Biochemist: The target is serine/threonine phosphatase stp: MSAAFETAWGVATATGRRSGNEDSFLADPPVFVVADGMGGHEAGEVASAIVVQEFSDLRGRESIEPEDLFDRIERGAARIRALPAPPGRGAGTTLAGVVLSSRGGAPYWLVVNIGDSRVYRSADGVLEQVTVDHSEVQELLDSGELTPTEADDYPRRHVVTRAVGAFAQVRPELWMLPAGPNDRMLVCSDGLTGELSDEAILELLLTAGSPQQSADALVQAALAHGGHDNVTVVVVDGRGFDDADATVPSLTESDDDTHPRGDLDPVAEATL

The starting minibinder is: MDIKKARELVEKLLEAKTFEEAYELGKKIIEELDDSKDKNFFSRKVEESEKQPEPLRAIKQYMFRVEFILDWLEYLKRR

A model of the two together, with the target as the first chain:
Amino acid sequence: MSAAFETAWGVATATGRRSGNEDSFLADPPVFVVADGMGGHEAGEVASAIVVQEFSDLRGRESIEPEDLFDRIERGAARIRALPAPPGRGAGTTLAGVVLSSRGGAPYWLVVNIGDSRVYRSADGVLEQVTVDHSEVQELLDSGELTPTEADDYPRRHVVTRAVGAFAQVRPELWMLPAGPNDRMLVCSDGLTGELSDEAILELLLTAGSPQQSADALVQAALAHGGHDNVTVVVVDGRGFDDADATVPSLTESDDDTHPRGDLDPVAEATL
Amino acid sequence: MDIKKARELVEKLLEAKTFEEAYELGKKIIEELDDSKDKNFFSRKVEESEKQPEPLRAIKQYMFRVEFILDWLEYLKRR
């Protein structure tokens, strides 16, 4: 009997006050991704769909590796660039997600980001953004040219600096996080974060019961707050699974939240 | 960039038993990086790690992510 890591998840998406929904998603273990399409005349819808479709052959795998993600992203990018487009009007999409990975038999969240869609981790009453936005405002924050307070009013705060298909070759950014039994992961497009604060998001993740109830509550709250953009969320719970006769598992993996995000001190030491 | 050398340095950093050892290895890893944004990012994270409650753990967390950069570069070479 090997330890199995199971997931439960929920998905919700809404067009909001836009004329169409250019977000796409795939939520099927071990893959949970959101893509936020961009480009005029419905090109964004095609771009986001292409990328998500490329991930579909990862369904049912036991563990995903960085190269598996690179392959799908690069195939998606090539297909998007091959779409007919007027000069200067190419399509593109963000990609954010979490996939299941394994190190030394222990379960891990492998997180990927290109663009300003996001992955958050909620554990033990704490919400942390795992991904770092590929946006003009984030680059200015990182350089010290803006303070967090100034970023809220920055006129170009929605400008994306990396996307699949819209740029030459784009390196995806990755994180590897130990997966704990109390983890609730949130994958979302910027239609959520443009409407709700992190505090509001956390409250909805904590008070809703199932992952599907959380996903529905988050989208409904974003729509109620304005719904100015397409909004898509995927909520994923990690469930430790042992044999039917397993004893109550230790909760220590989820209690190590006092350190910076990406607490990846050598996994082999922690799992052996 | 010498990907093999950079991987060996990251492995040594992850095995380091003191912050001072990991810090010196971190500087060598940063010297191997080609991209100025990567150099700046990891330089800031190495400095921030010293201020954390557990500096050795923090620097290992930040510098582990260099392995994904190396994975990407190897992937590009094979294509």

Structural biologist: Every structure and outcome we discuss is a computed prediction, unverified by experiment.

Biochemist: What do the binder changes D to E at position 38, R to Y at position 57 and Y to R at position 62 do to binding?

Structural biologist: Predicted binding falls sharply. Binder E38 keeps the salt bridge to target R171, but position 57 trades its bridge with target D263 for contacts along T258 to P260. Binder R62 reaches target L264 as the pose shifts. The new contacts apparently fail to compensate, so the starting design remains the parent sequence.

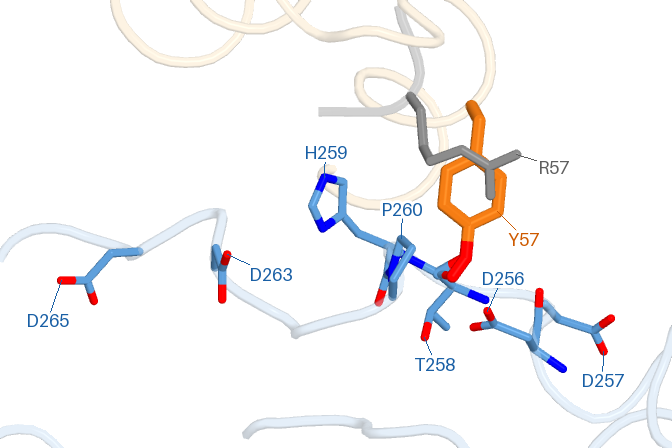
R to Y at position 57 near target H259, P260 and D263, with the old side chain gray, the new orange and target residues blue. The close-ups each come from a single predicted structure, whose polar contacts are dashed; the text follows the consensus of the predictions, so the two can differ.

Biochemist: Are F to W at position 64, W to F at position 72 and Y to Q at position 75 an upgrade?

Structural biologist: No, a large predicted downgrade. Binder position 64 moves from target L264 to Y108 and M176. The smaller F72 loses target E74, Q169 and V170, while Q75 keeps the hydrogen bond to target D71 but packs only against F70. Binder R78 also loses its bridge to target E67. Reduced aromatic surface at 72 and 75 plausibly contributes.

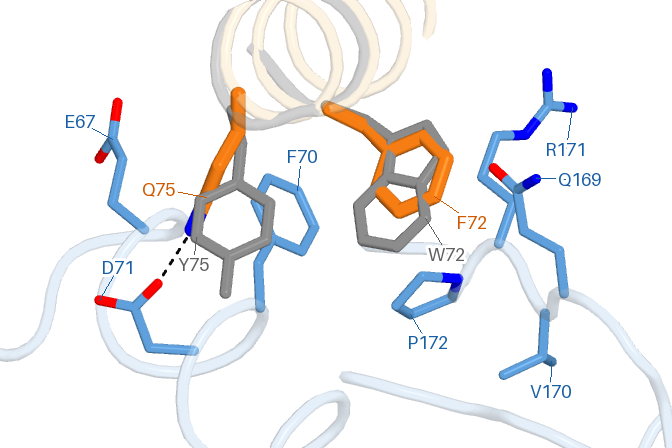
W to F at position 72 and Y to Q at position 75, beside target F70, D71 and R171.

Biochemist: Could Q to M at position 61 and L to I at position 76 tighten the hold?

Structural biologist: No, the modelled hold stays similar, and the parent sequence stands. Binder Q61 only grazes target H259 and D265, whereas methionine rests against A270. At 76, either aliphatic side chain meets target Q169.

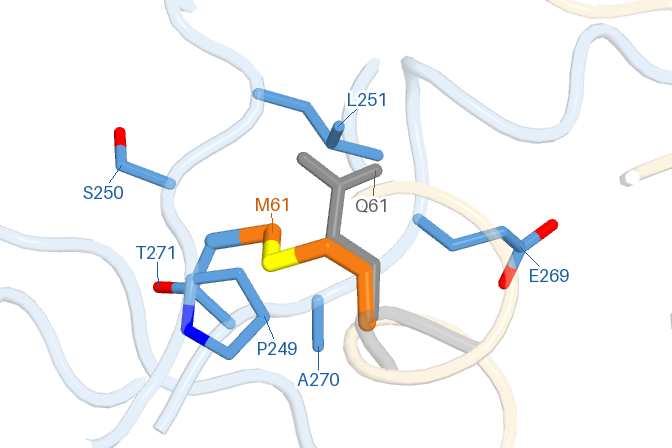
Q to M at position 61 near target E269 and A270, with the old binder overlaid on the new pose.

Biochemist: Do T to S at position 18 and Q to R at position 61 weaken or strengthen the grip?

Structural biologist: Neither; the predicted grip is essentially unchanged. Binder position 18 has no lasting contact either way, and R61 leans on target L264. Binder R44 and R79 gain polar contacts with target D142 and E74, without evident benefit. Neither change carries forward.

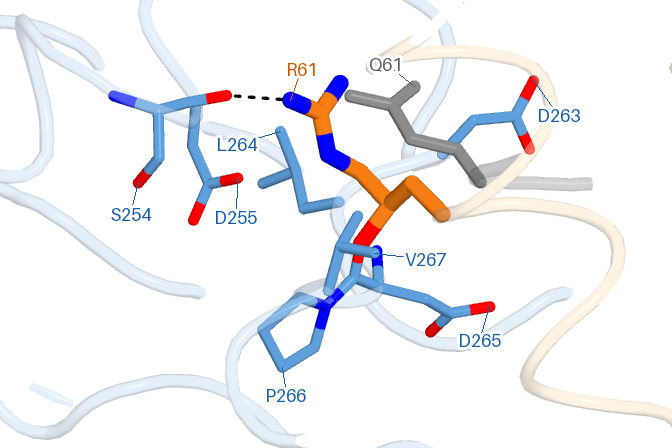
Q to R at position 61, near target D263, L264 and D265.

Biochemist: Would you keep or drop R to E at position 65 with F to P at position 68?

Structural biologist: Drop them; computed binding suffers badly. Binder R65 pairs with target E173 and hydrogen-bonds to the L174 backbone, while glutamate loses both and brings a like charge toward E173. Binder F68 covers target P66 and L174 through M176, but proline reaches only L174 and may distort the binder's fourth helix, which carries most of the interface.

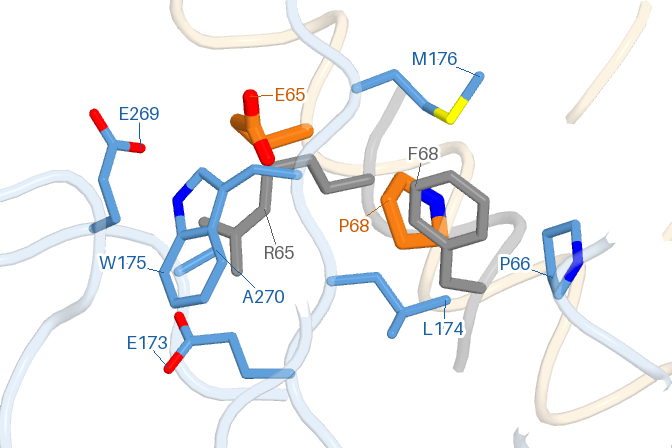
R to E at position 65 and F to P at position 68, with target P66 and E173 through M176.

Biochemist: How do S to P at position 36, F to H at position 68 and W to F at position 72 affect binding?

Structural biologist: Predicted binding decreases. Binder position 36 makes no persistent contact in either form. H68 gives up target P66 and W175, and F72 gives up target E74, Q169 and V170. Thinner packing is a likely cause, though proline in the third helix could also cost something.

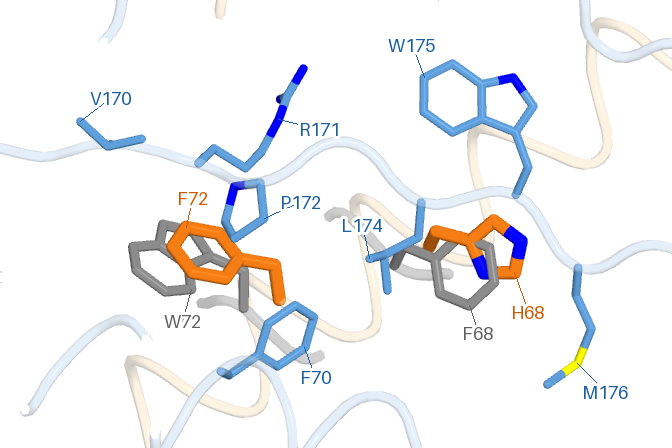
F to H at position 68 and W to F at position 72, against target F70, P172 and L174.

Biochemist: Do F to H at position 64, F to L at position 68 and Y to Q at position 75 improve on the parent sequence?

Structural biologist: No, the prediction is much worse. Binder position 64 leaves target L264 and merely brushes R103 and M176. L68 retains phenylalanine's partners, but Q75 stops packing against target E67, D71 and E74. That suggests the polar replacements matter, although this round cannot separate them from leucine.

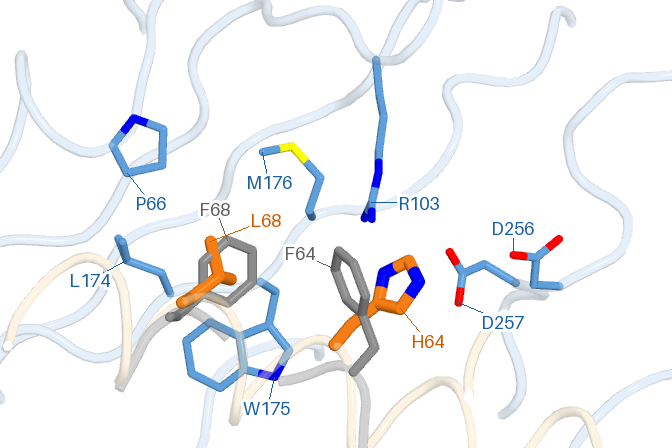
F to H at position 64 and F to L at position 68, near target P66, R103 and M176.

Biochemist: Might D to S at position 38 and L to M at position 76 give a tighter hold?

Structural biologist: No, a far looser one is expected, and the binder cannot be placed reliably. In the parent sequence, D38 on the third helix pairs with target R171, and L76 touches target Q169. Serine removes that negative charge, a possible cause, but the new contacts are unknown.

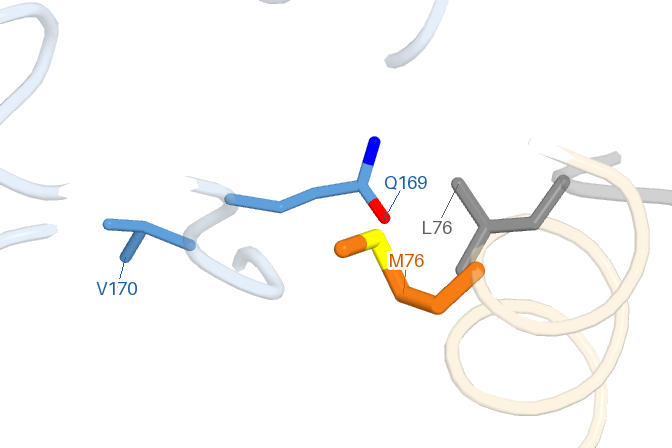
L to M at position 76 near target Q169 and V170, with the variant overlaid on the earlier pose.

Biochemist: Which way do R to W at position 65 and D to I at position 71 move the grip?

Structural biologist: They greatly weaken the predicted grip, leaving no trustworthy pose. Tryptophan cannot reproduce binder R65's salt bridge with target E173. Binder D71 lies against target F70, which should suit isoleucine, so I suspect the lost arginine.

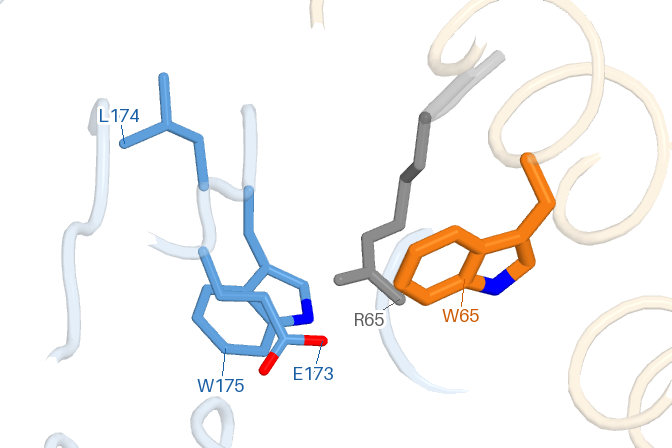
R to W at position 65 near target E173 through W175, with the variant overlaid on the earlier pose.

Biochemist: Would you keep R to A at position 57 with Y to W at position 75?

Structural biologist: Keep them; predicted binding improves, making this the parent sequence. Binder A57 surrenders the bridge to target D263. W75 preserves tyrosine's packing on the target helix at E67, F70, D71 and E74, and its hydrogen bond to D71. The larger ring may cover that helix better, but the contacts alone don't explain the gain, and neither change is tested separately.

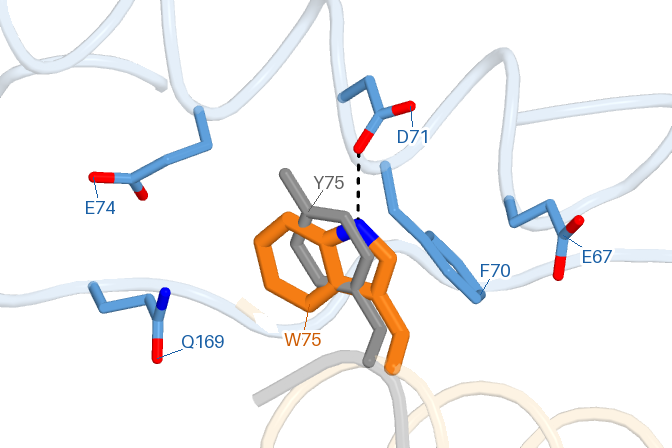
Y to W at position 75, against target E67, F70, D71 and E74.

Biochemist: What is the impact of A to P at position 57 and R to G at position 65?

Structural biologist: Modelled binding strength drops. Binder position 57 stays disengaged, while glycine erases arginine's contacts with target E173, L174 and W175. Both replacements also tend to destabilize helices, which may add to the loss.

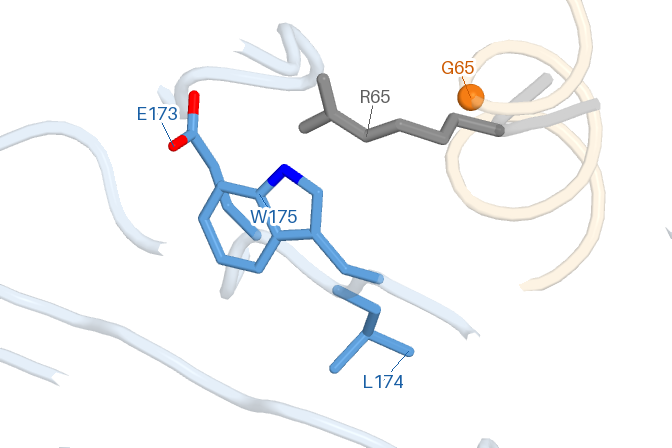
R to G at position 65, beside target E173, L174 and W175.

Biochemist: Is Q to V at position 61 with F to Q at position 68 a step up?

Structural biologist: No, a steep predicted step down, with no dependable placement. In the parent sequence, Q61 has no stable partner, while F68 sits among target P66, L110 and L174 through M176. Glutamine probably suits that hydrophobic patch poorly when nothing else covers it.

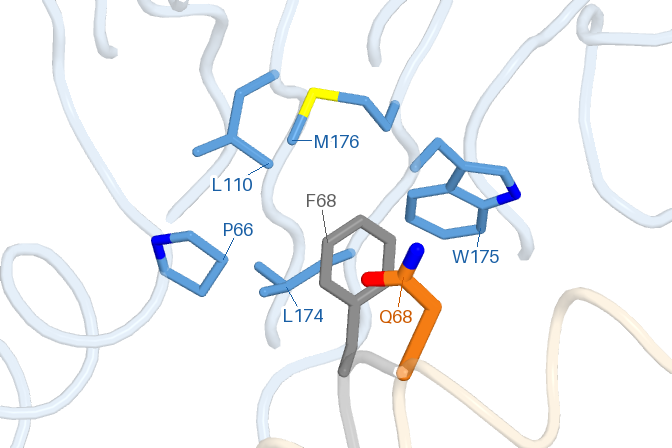
F to Q at position 68, with target P66, L110 and L174 through M176.

Biochemist: Could Y to K at position 62, F to W at position 68 and W to E at position 72 firm up the hold?

Structural biologist: No, the expected hold is much looser, and the pose is uncertain. Binder Y62 has no steady contact to lose. Tryptophan might crowd position 68, and glutamate removes the ring spanning target F70 and the Q169 to P172 loop. Any attraction to target R171 seems insufficient.

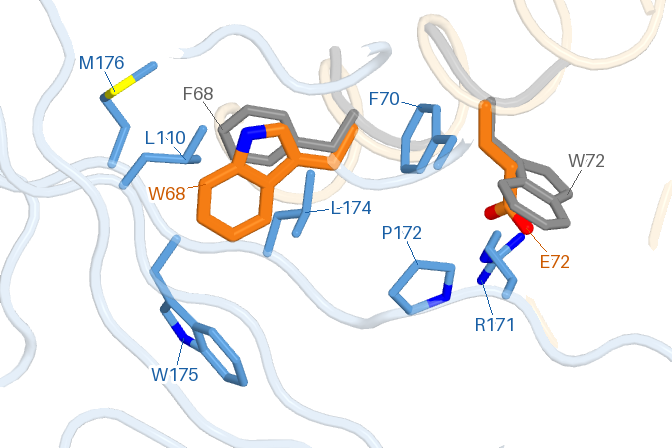
F to W at position 68 and W to E at position 72, overlaid on the earlier pose near target F70, R171 and L174.

Biochemist: Do F to W at position 41, F to S at position 68 and D to L at position 71 weaken or strengthen the grip?

Structural biologist: They strengthen the predicted grip, and all enter the parent sequence. Binder position 41 stays off the interface. S68 retains only target L174, but binder F64 now settles onto target L110, L174 and W175, while L71 adds target P66 to the existing F70 contact. These neighbors seem to take over the vacated hydrophobic surface, though no single change can claim the credit.

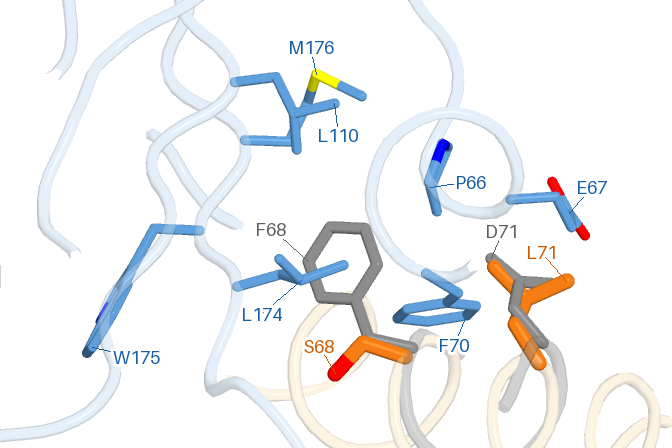
F to S at position 68 and D to L at position 71, near target P66, F70 and L174.

Biochemist: Keep or drop E to K at position 50, Q to Y at position 61 and R to K at position 79?

Structural biologist: Drop them; modelled binding suffers. Binder position 50 remains unengaged, 61 switches from target A270 to E269, and the shorter K79 loses target E74. Binder L71 also slips off target F70, so lost packing along that helix may be responsible.

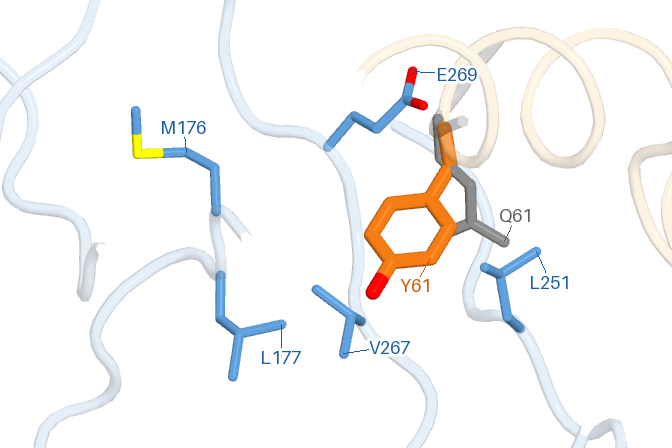
Q to Y at position 61 near target V267 and E269, with the old binder overlaid on the new pose.

Biochemist: What happens with Q to Y at position 61, S to T at position 68 and L to M at position 76?

Structural biologist: Predicted binding decreases greatly. Binder position 61 moves from target A270 to L264, while T68 and M76 keep target L174 and Q169, respectively. The damage may be indirect: in the shifted pose, binder F64 loses target L110, and binder W72 loses target Q169.

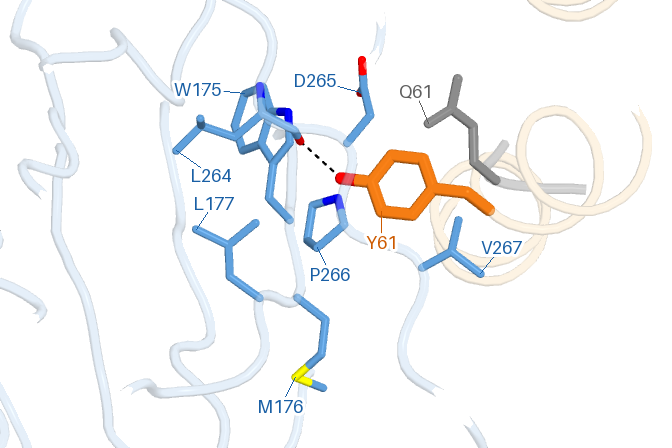
Q to Y at position 61, near target M176 and L264.

Biochemist: Are Q to R at position 61, L to D at position 71 and W to F at position 72 an upgrade?

Structural biologist: No, a predicted downgrade. Binder R61 leaves target A270 and only skims P260. Aspartate at 71 loses target P66, and F72 loses target V170. Each change sheds nonpolar contact, which could explain the decline.

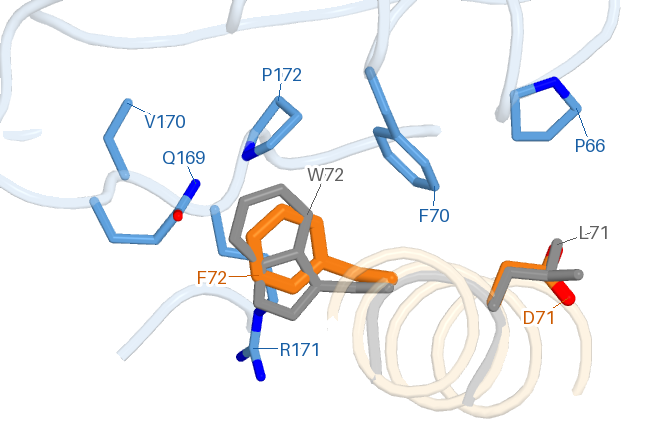
L to D at position 71 and W to F at position 72 near target P66, F70 and V170, with the old binder overlaid on the new pose.

Biochemist: Which design comes out best overall?

Structural biologist: The one from round fourteen, predicted to bind better than the start. It carries W41, A57, S68, L71 and W75: MDIKKARELVEKLLEAKTFEEAYELGKKIIEELDDSKDKNWFSRKVEESEKQPEPLAAIKQYMFRVESILLWLEWLKRR

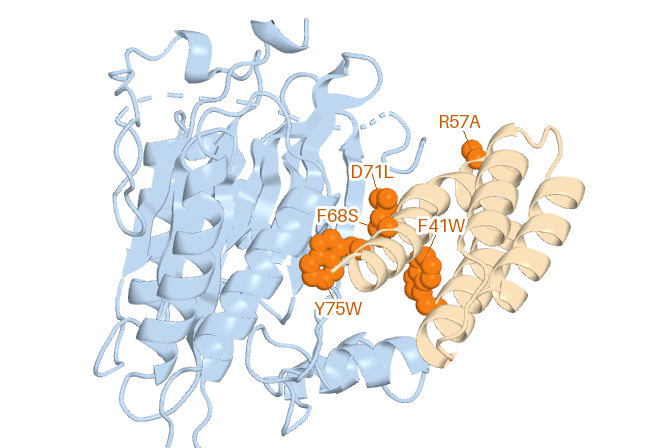
The whole final complex, with the target pale blue, the binder pale orange and side chains that differ from the start as orange spheres.

Biochemist: What does this target want from a binder?

Structural biologist: The predictions favor a hydrophobic face on the fourth helix. Binder F64 covers target L110 and L174 through M176, L71 meets target P66 and F70, and W72 spans target F70 and the Q169 to P172 loop. Position 75 suits a large aromatic that can hydrogen-bond to target D71. Around that face, complementary charges pair binder D38, R44 and R65 with target R171, D142 and E173, respectively.

They disfavor variants that replace R65, shrink W72, put glutamine at 75, or place proline or glycine in this helix. Serine at 68 is favored in a design where F64 and L71 cover the surrounding patch. Because the changes come in groups, each preference remains an inference.